Engineer: The target is sarcosine oxidase subunit gamma from Alphaproteobacteria.

Target sequence: MLRWRSLSHICLTHKERECMVNRVSALEGHYRIGSFNKQDDNSILISEIKNLKLNQLSVWFKTLENTNEKVEEFLGEKGCPKFGKSITVKDRSVFRIEPLKFWFIGGDMPHIPEDQGHILDLSHSRILLSISGKNSSNFLKRFLPIDLRENSFPINSVASTSFHHVGVTICRYDNYFGLLIPRAFALSLWQILIESAEQFGYEIS

Starting minibinder: MSDSGVSAREVLEYVEKYGPDVLSEKARELLEEAVEFAEEHGDEIDDLAENDPGSSRLARLRSELYRKVSRFIIAKENQ

Modelled complex:
């Protein structure tokens, strides 16, 4: 059976040419929007957040203090996340994934002096999934060796962990988990997620 | 340690720059551990970085220093 793709198997129009100039997801053509084995309240809700902007800032021990201003400039709000935490303002987030390493999501980086830290653009090397629903913690604990219950992993918690020996990053937002997966493993891990999600019923939006 | 920078010199300079900081007992202990490691191994780290940058010994020393500094940062921010 041929793989179904939304736009990848049809002739390009002017609007589809504009889409081809933009970054193409590793999952393009590998899923469709819809409900599958529907379960009223039990379904896993899955969405790919497209056009990911993700920059890693690695700082030096001596320049860590200077990073506060850059985080605040990026978010437009006071505050800097502690290790294992995030701050989100509208469509922008900053994760503190290690004591000296930050992920800036959803916008352009402020200017970082070269002696303050290193920026690595990871936008093309990761995909970002939104996973929610009342069973989302139970679903994810099948794959991730982390206690994802709210009292152990409250809103704005961030962790780097393994998913079938692949390094992934998970964050709890207000109403969903964000799961960042390396592009090279995105399709194989997606298929594992979907196969397990069948048991709950799932929706892709 | 290719992604982030912790050097023995930075650890020692932190102590000199910040002088009598108000630190919890836990944060102070962890800083002292990082300082002791940097004092004991700093010259070796510098020598290996210049003369044998691919050595497994250098990688291990850098990883251990990074770990000690990371524990201090976490403790300091949680006090």
């Amino acid at each position: 059976m041929l793989r179904w793709r939304s736009l990848s198997h049809i002739c390009l129009t002017h609007k589809e040419r504009e889409c081809m100039v933009n970054r193409v997801s590793a999952l393009e053509g590998h899923y469709r929007i819809g409900s599958f084995n529907k379960q009223d309240d039990n379904s896993i809700l899955i969405s790919e957040i497209k056009n990911l902007k993700l920059n890693q800032l690695s700082v030096w021990f001596k320049t860590l203090e200077n990073t506060n201003e850059k985080v605040e400039e990026f978010l437009g709000e006071k505050g800097c996340p502690k290790f294992g935490k995030s701050i989100t303002v509208k469509d922008r987030s900053v994760f503190r994934i290690e004591p000296l390493k930050f992920w800036f999501i959803g916008g352009d980086m402020p200017h970082i002096p070269e002696d303050q830290g290193h920026i690595l653009d990871l936008s093309h090397s990761r995909i970002l999934l939104s996973i929610s629903g009342k069973n989302s913690s139970n679903f994810l604990k099948r794959f991730l060796p982390i206690d994802l219950r709210e009292n152990s992993f409250p809103i704005n918690s961030v962790a780097s962990t393994s998913f079938h020996h692949v390094g992934v990053t998970i964050c709890r937002y207000d109403n969903y988990f964000g799961l960042l997966i390396p592009r090279a493993f995105a399709l194989s891990l997606w298929q594992i997620l979907i196969e397990s999600a069948e048991q709950f019923g799932y929706e892709i939006s | 340690m290719s992604d982030s920078g912790v050097s023995a010199r930075e650890v020692l300079e932190y102590v000199e720059k910040y002088g009598p900081d108000v630190l919890s007992e836990k944060a102070r202990e962890l800083l002292e551990e990082a300082v002791e490691f940097a004092e004991e191994h700093g010259d070796e780290i510098d020598d290996l970085a210049e003369n044998d940058p691919g050595s497994s010994r250098l990688a291990r020393l850098r990883s251990e220093l990074y770990r000690k500094v990371s524990r201090f940062i976490i403790a300091k921010e949680n006090q």

Analyst: All structures and binding changes here come from a model's assessment of each variant's interface, not from measurement.

Engineer: Round 1 changes the binder's Ile74 to Leu, in helix 3. What happens?

Analyst: It brings a large predicted loss, so the starting sequence remains the working design. Ile74 rests against the target's Phe83 and Pro99, whereas the Leu variant cannot be placed reliably. Both side chains are hydrophobic and equal in size, so their branching may matter here.

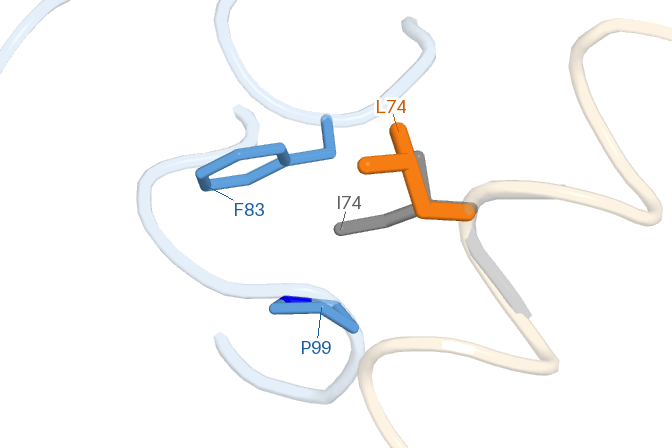
Ile74 to Leu, with the old side chain gray, the new one orange, and target Phe83 and Pro99 blue. Here and below, any dashes link polar atoms that lie close in one sampled model; a bond that most other predictions lack is treated as absent in the text.

Engineer: What about the binder's Asp3 to Ile, in the opening loop, with Tyr14 to Met in helix 1?

Analyst: Predicted affinity is about the same, and neither is kept. Position 3 loses a backbone hydrogen bond to target Ser58, while Met14 retains the contact with target Phe61 and adds Lys62. Binder Glu10, Glu13 and Lys17 gain polar contacts with the target, perhaps offsetting what is lost.

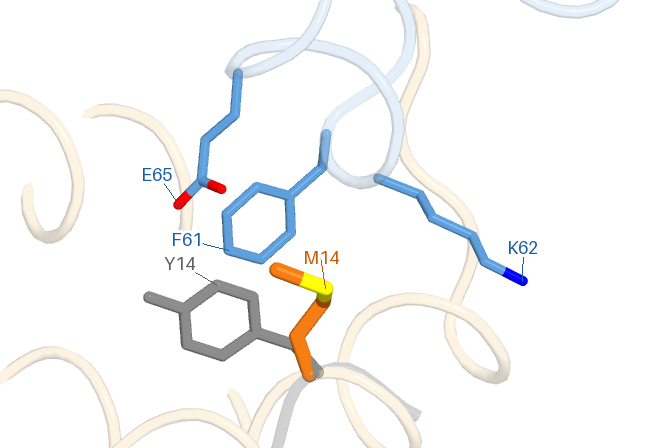
Tyr14 to Met, with target Phe61, Lys62 and Glu65.

Engineer: Round 3 pairs the binder's Glu10 to Asn, in helix 1, with Tyr66 to Ala, in helix 3.

Analyst: The pair is predicted to impair binding and is dropped. Glu10 lies against target Trp60, Phe61 and Lys62, but Asn reaches only Trp60. Ala gives up Tyr66's hydrogen bond to target Glu98 and its packing against Leu100. Either shortening could be responsible.

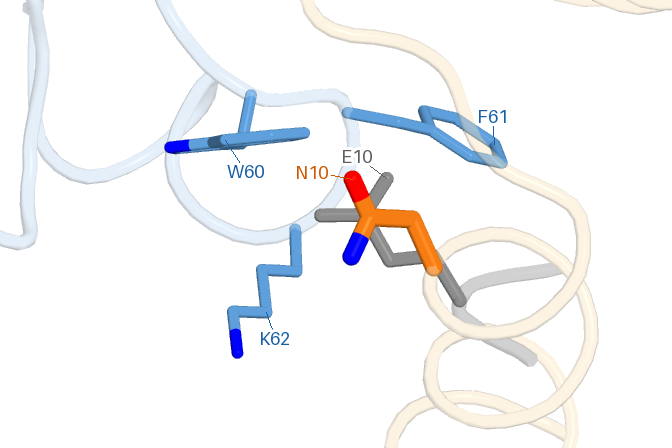
Glu10 to Asn, beside target Trp60, Phe61 and Lys62.

Engineer: And the binder's Tyr18 to Lys, in helix 1, with Val22 to Pro in the following loop?

Analyst: That gives a predicted gain, and both enter the working design. Tyr18's hydrogen bond to target Glu65 disappears, and neither new residue holds a steady contact, but binder Glu10 gains a hydrogen bond to the backbone of target Lys62. Proline may stiffen the loop, though neither change can be credited alone.

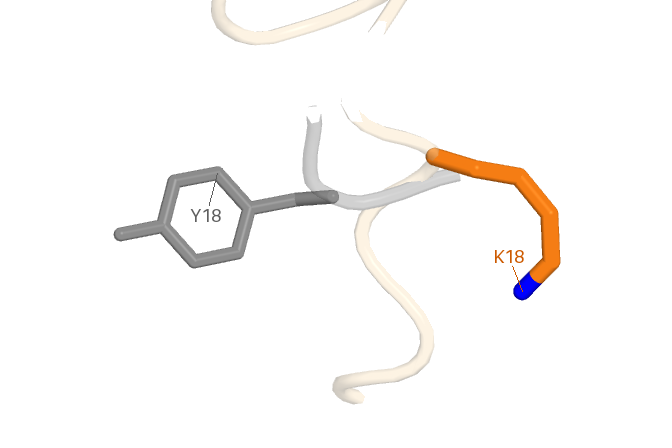
Tyr18 to Lys, with no target residue near enough to draw.

Engineer: Round 5 takes the binder's Glu10 to Lys and, in helix 3, Glu77 to Gln.

Analyst: Predicted affinity is far lower, so both glutamates stay. No dependable bound arrangement emerges. Neutral Gln cannot reproduce Glu77's salt bridge with target Arg96, and Lys10 would bring positive charge near target Lys62, so either could contribute.

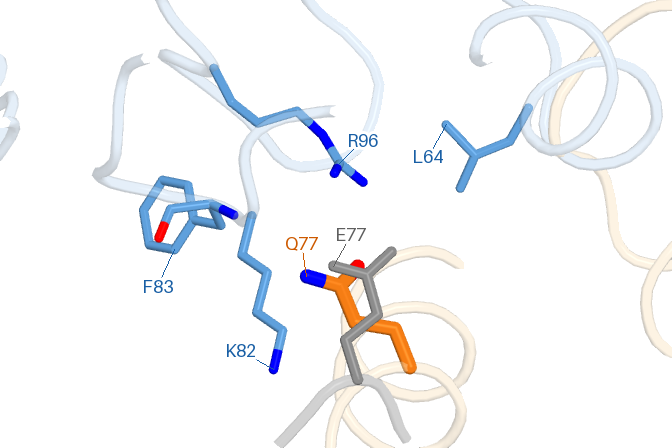
Glu77 to Gln, with target Leu64, Lys82, Phe83 and Arg96.

Engineer: How does Asn78 to His fare, at the end of the binder's helix 3?

Analyst: It is a predicted loss, and Asn stays. Asn78 only grazes target Lys82, and the bulkier His makes no lasting contact. So faint a difference hardly explains the result.

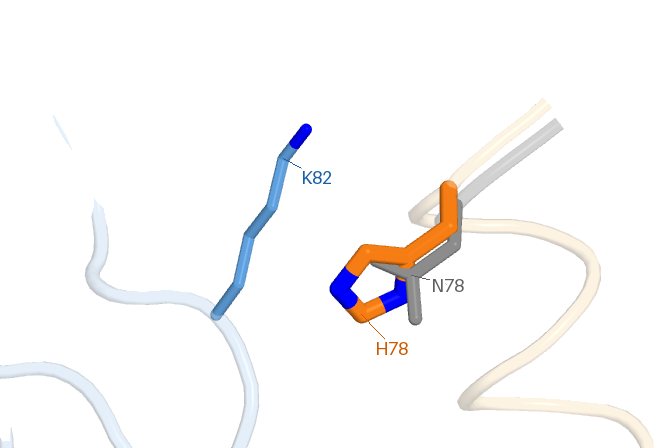
Asn78 to His, near target Lys82.

Engineer: What does Ser4 to Val do in the binder's opening loop?

Analyst: Predicted binding is essentially unchanged, and Ser is retained. Ser4 sits against target Leu100, while Val just brushes target Ser58, suggesting that this particular Leu100 contact counts for little.

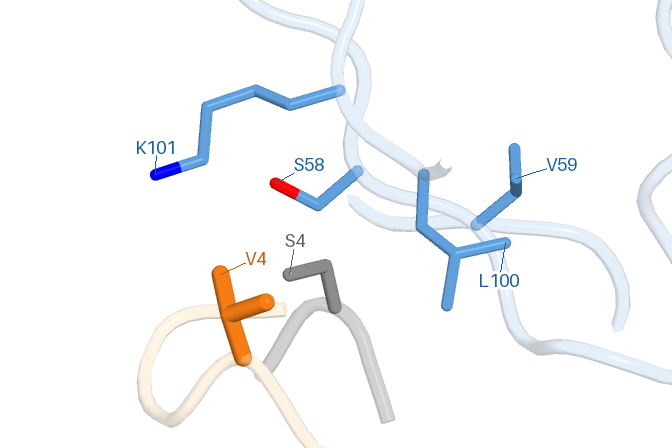
Ser4 to Val, with target Ser58, Val59, Leu100 and Lys101.

Engineer: Round 8 changes the binder's Pro20 to Asp, in the loop after helix 1.

Analyst: Predicted affinity is higher, and Asp20 joins Lys18 and Pro22 in the working design. Neither Pro nor Asp touches the target consistently here, so direct contact does not explain it. An effect on loop shape, and through it the placement of helix 1, is possible.

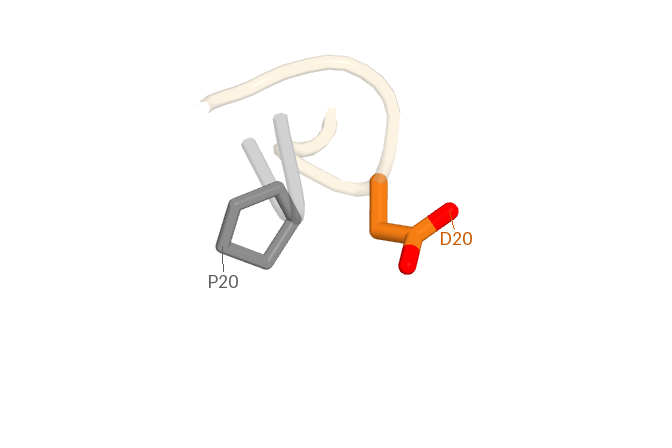
Pro20 to Asp, with no target residue within drawing range.

Engineer: What about the binder's Met1 to Ile, at the chain's start, with Phe72 to Val in helix 3?

Analyst: Together they are predicted to impair binding severely, and both are discarded. Position 1 loses only a glancing touch on target Ser58, while Val72 loses the ring's packing against target Phe61. Binder Glu77 gains contacts with target Lys82 and Phe83, which do not compensate. The missing ring is the likelier cause, though this round does not isolate it.

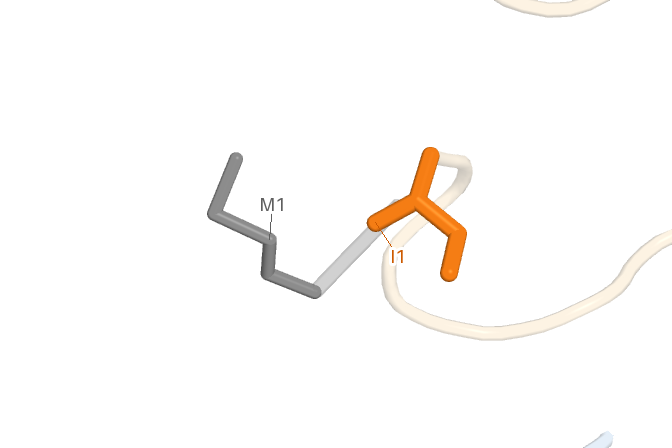
Met1 to Ile, with no target residue close enough to show.

Engineer: Round 10 combines Tyr66 to Phe and Glu77 to Asn, both in the binder's helix 3.

Analyst: The predicted loss is large, and neither is kept. The variant's position on the target is uncertain. Phe lacks the hydroxyl that bonds to target Glu98, and Asn lacks the charge that pairs with target Arg96, so two polar anchors may be failing together.

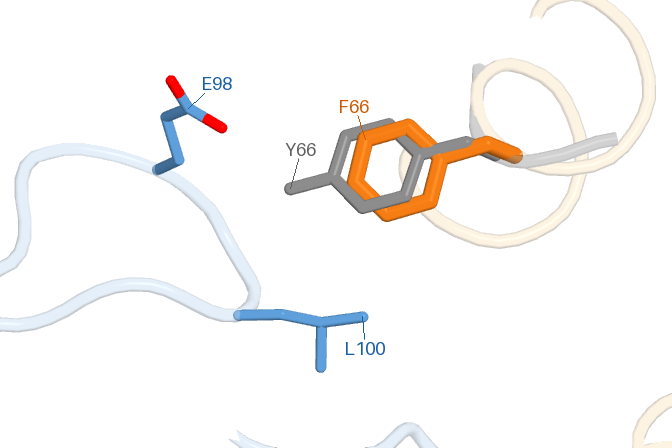
Tyr66 to Phe, beside target Glu98 and Leu100.

Engineer: And the binder's Phe72 to Leu by itself?

Analyst: Predicted affinity is lower, so Phe stays. Leu is still hydrophobic but only skims target Phe61, where Phe72 makes a fuller contact. As with Val, a smaller aliphatic side chain seems unable to fill the ring's place.

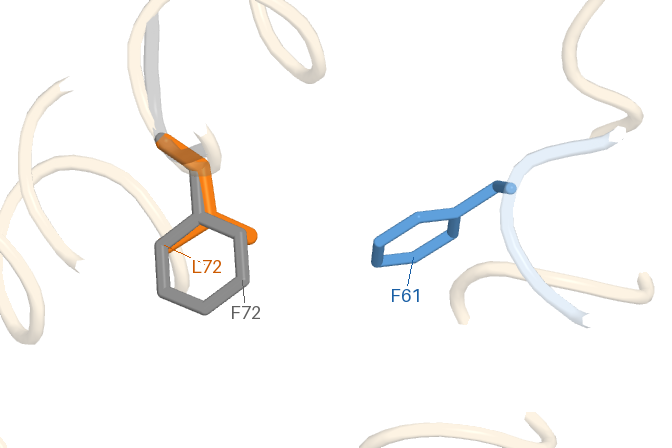
Phe72 to Leu, next to target Phe61.

Engineer: Round 12 changes the binder's Met1 to Asn.

Analyst: Predicted affinity holds about level, and Met remains. The faint contact with target Ser58 vanishes at no apparent cost, which supports the suspicion that position 72 drives the loss in round 9.

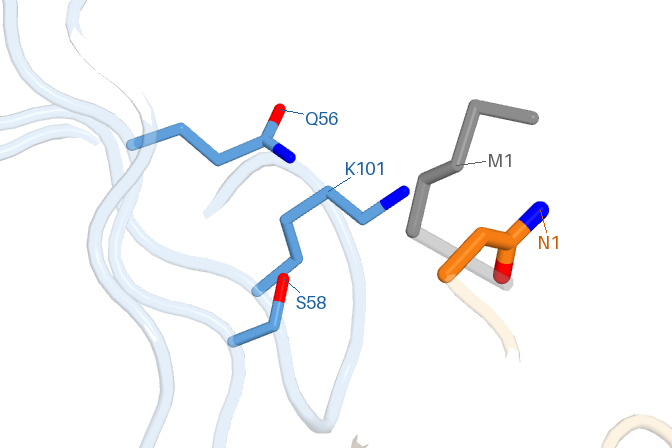
Met1 to Asn, with target Gln56, Ser58 and Lys101.

Engineer: What follows from Tyr14 to Phe in the binder's helix 1?

Analyst: A predicted loss follows, and Tyr is kept. Both rings lie against target Phe61, so the contacts leave this unexplained. Only the hydroxyl is removed, yet Met also lacks it and is tolerated alongside Asp3 to Ile, so it cannot simply be called essential.

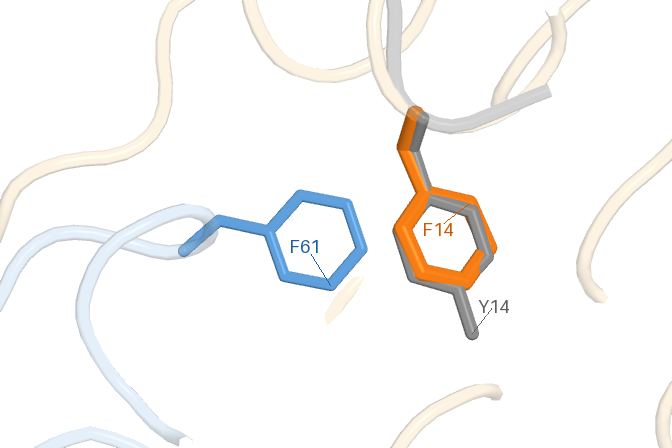
Tyr14 to Phe, beside target Phe61.

Engineer: How about Asp3 to Asn in the binder's opening loop?

Analyst: There is no appreciable predicted change, and Asp stays. In the working design Asp3 only brushes target Ser58, and Asn has no stable contact. The negative charge here appears dispensable.

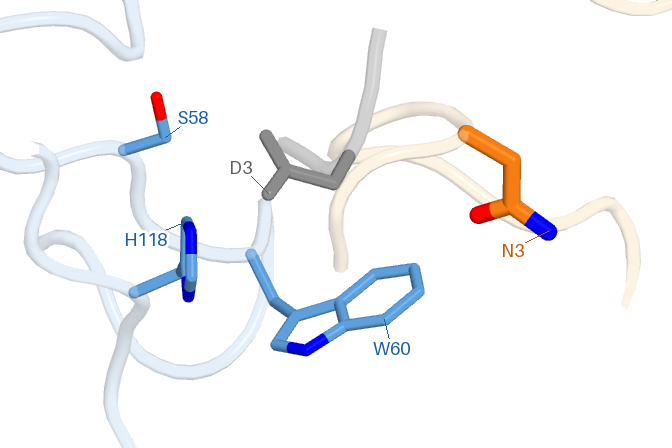
Asp3 to Asn, with target Ser58, Trp60 and His118.

Engineer: Round 15 takes the binder's Glu10 to Phe.

Analyst: This is predicted to impair binding greatly, so Glu remains. Phe still meets target Trp60 and Lys62, but loses Phe61 and the hydrogen bond to the Lys62 backbone. Hydrophobic bulk apparently cannot replace a flexible side chain with a hydrogen-bonding tip.

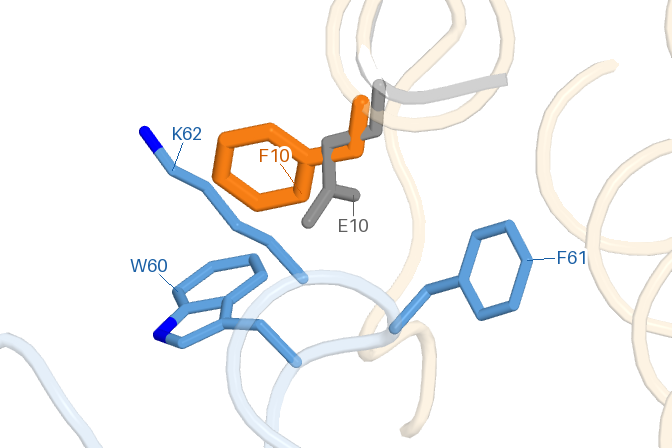
Glu10 to Phe, with target Trp60, Phe61 and Lys62.

Engineer: And the binder's Glu10 to Gln together with Tyr14 to Phe?

Analyst: Predicted affinity is lower, and the pair is set aside. Although about as long as Glu, Gln also loses target Phe61 and the bond to the Lys62 backbone, while Phe14 keeps its Phe61 contact. Tyr14 to Phe is already a predicted loss alone, so Gln's share is unclear.

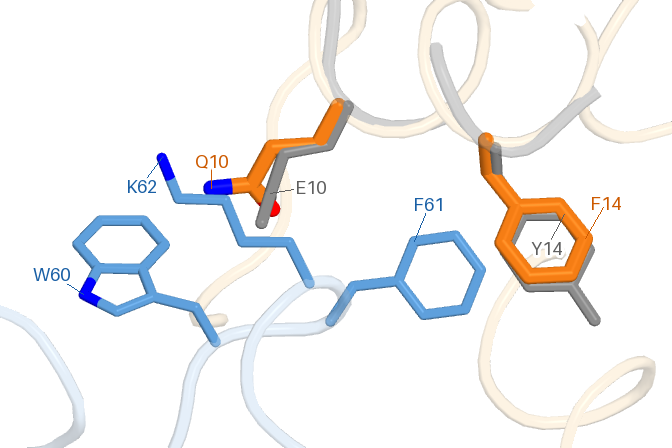
Glu10 to Gln and Tyr14 to Phe, with target Trp60, Phe61 and Lys62.

Engineer: Round 17 pairs the binder's Glu10 to Asn with Glu77 to Asp.

Analyst: The result is a large predicted loss, and neither is adopted. Asn10 touches only target Lys62, without the hydrogen bond. Asp77 preserves the salt bridge to target Arg96 and the backbone hydrogen bond with Lys82, and adds packing there. That points toward position 10, but a cost from the shorter Asp cannot be excluded.

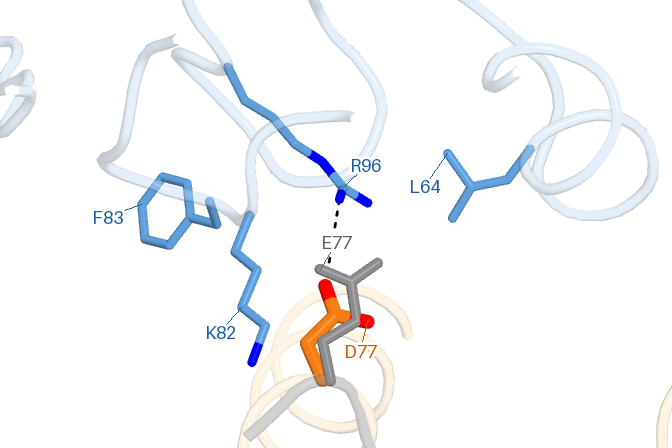
Glu77 to Asp, with target Leu64, Lys82, Phe83 and Arg96.

Engineer: Which design is best overall?

Analyst: The working design from round 8, carrying Tyr18 to Lys, Pro20 to Asp and Val22 to Pro. Its predicted affinity is far higher than at the start, and its interface is modelled with confidence. In this design, binder Lys18 forms a salt bridge with target Glu65.

Final sequence: MSDSGVSAREVLEYVEKKGDDPLSEKARELLEEAVEFAEEHGDEIDDLAENDPGSSRLARLRSELYRKVSRFIIAKENQ

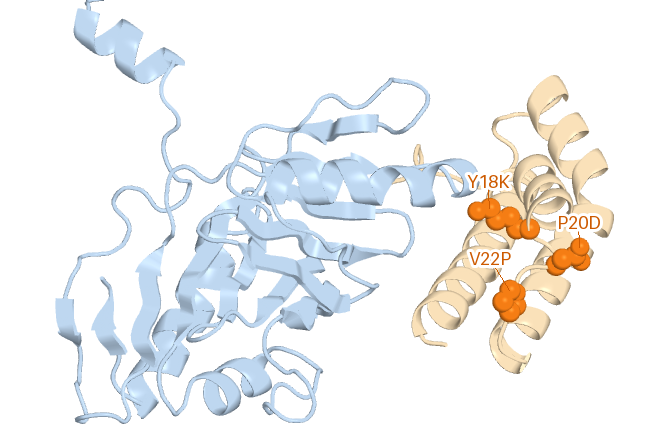
The final complex, with the target pale blue, the binder pale orange, and side chains that differ from the start as orange spheres.

Engineer: What does this target want from a binder?

Analyst: The predictions favor surrounding target Phe61, here with binder Val6, Glu10, Tyr14, Val69, Phe72 and Ile73, plus a backbone hydrogen bond from Gly5. They prefer Phe at binder position 72, Tyr over Phe at 14, and Ile over Leu at 74, against target Phe83 and Pro99. Binder Gly5, Val6, Val69, Ser70 and Ile73 make contacts but are never varied.

Around that hydrophobic patch, they favor binder Glu10 bonding to the backbone of target Lys62. Binder Tyr66 and Glu77 also seem worth keeping for target Glu98 and Arg96, though that evidence comes from paired changes. Lys18 with Pro22, and Asp20, suit the end of the binder's helix 1 and its loop, while positions 1, 3 and 4 look tolerant. The predictions argue against shrinking binder position 72, altering the branching at 74, placing His at 78, or replacing Glu10.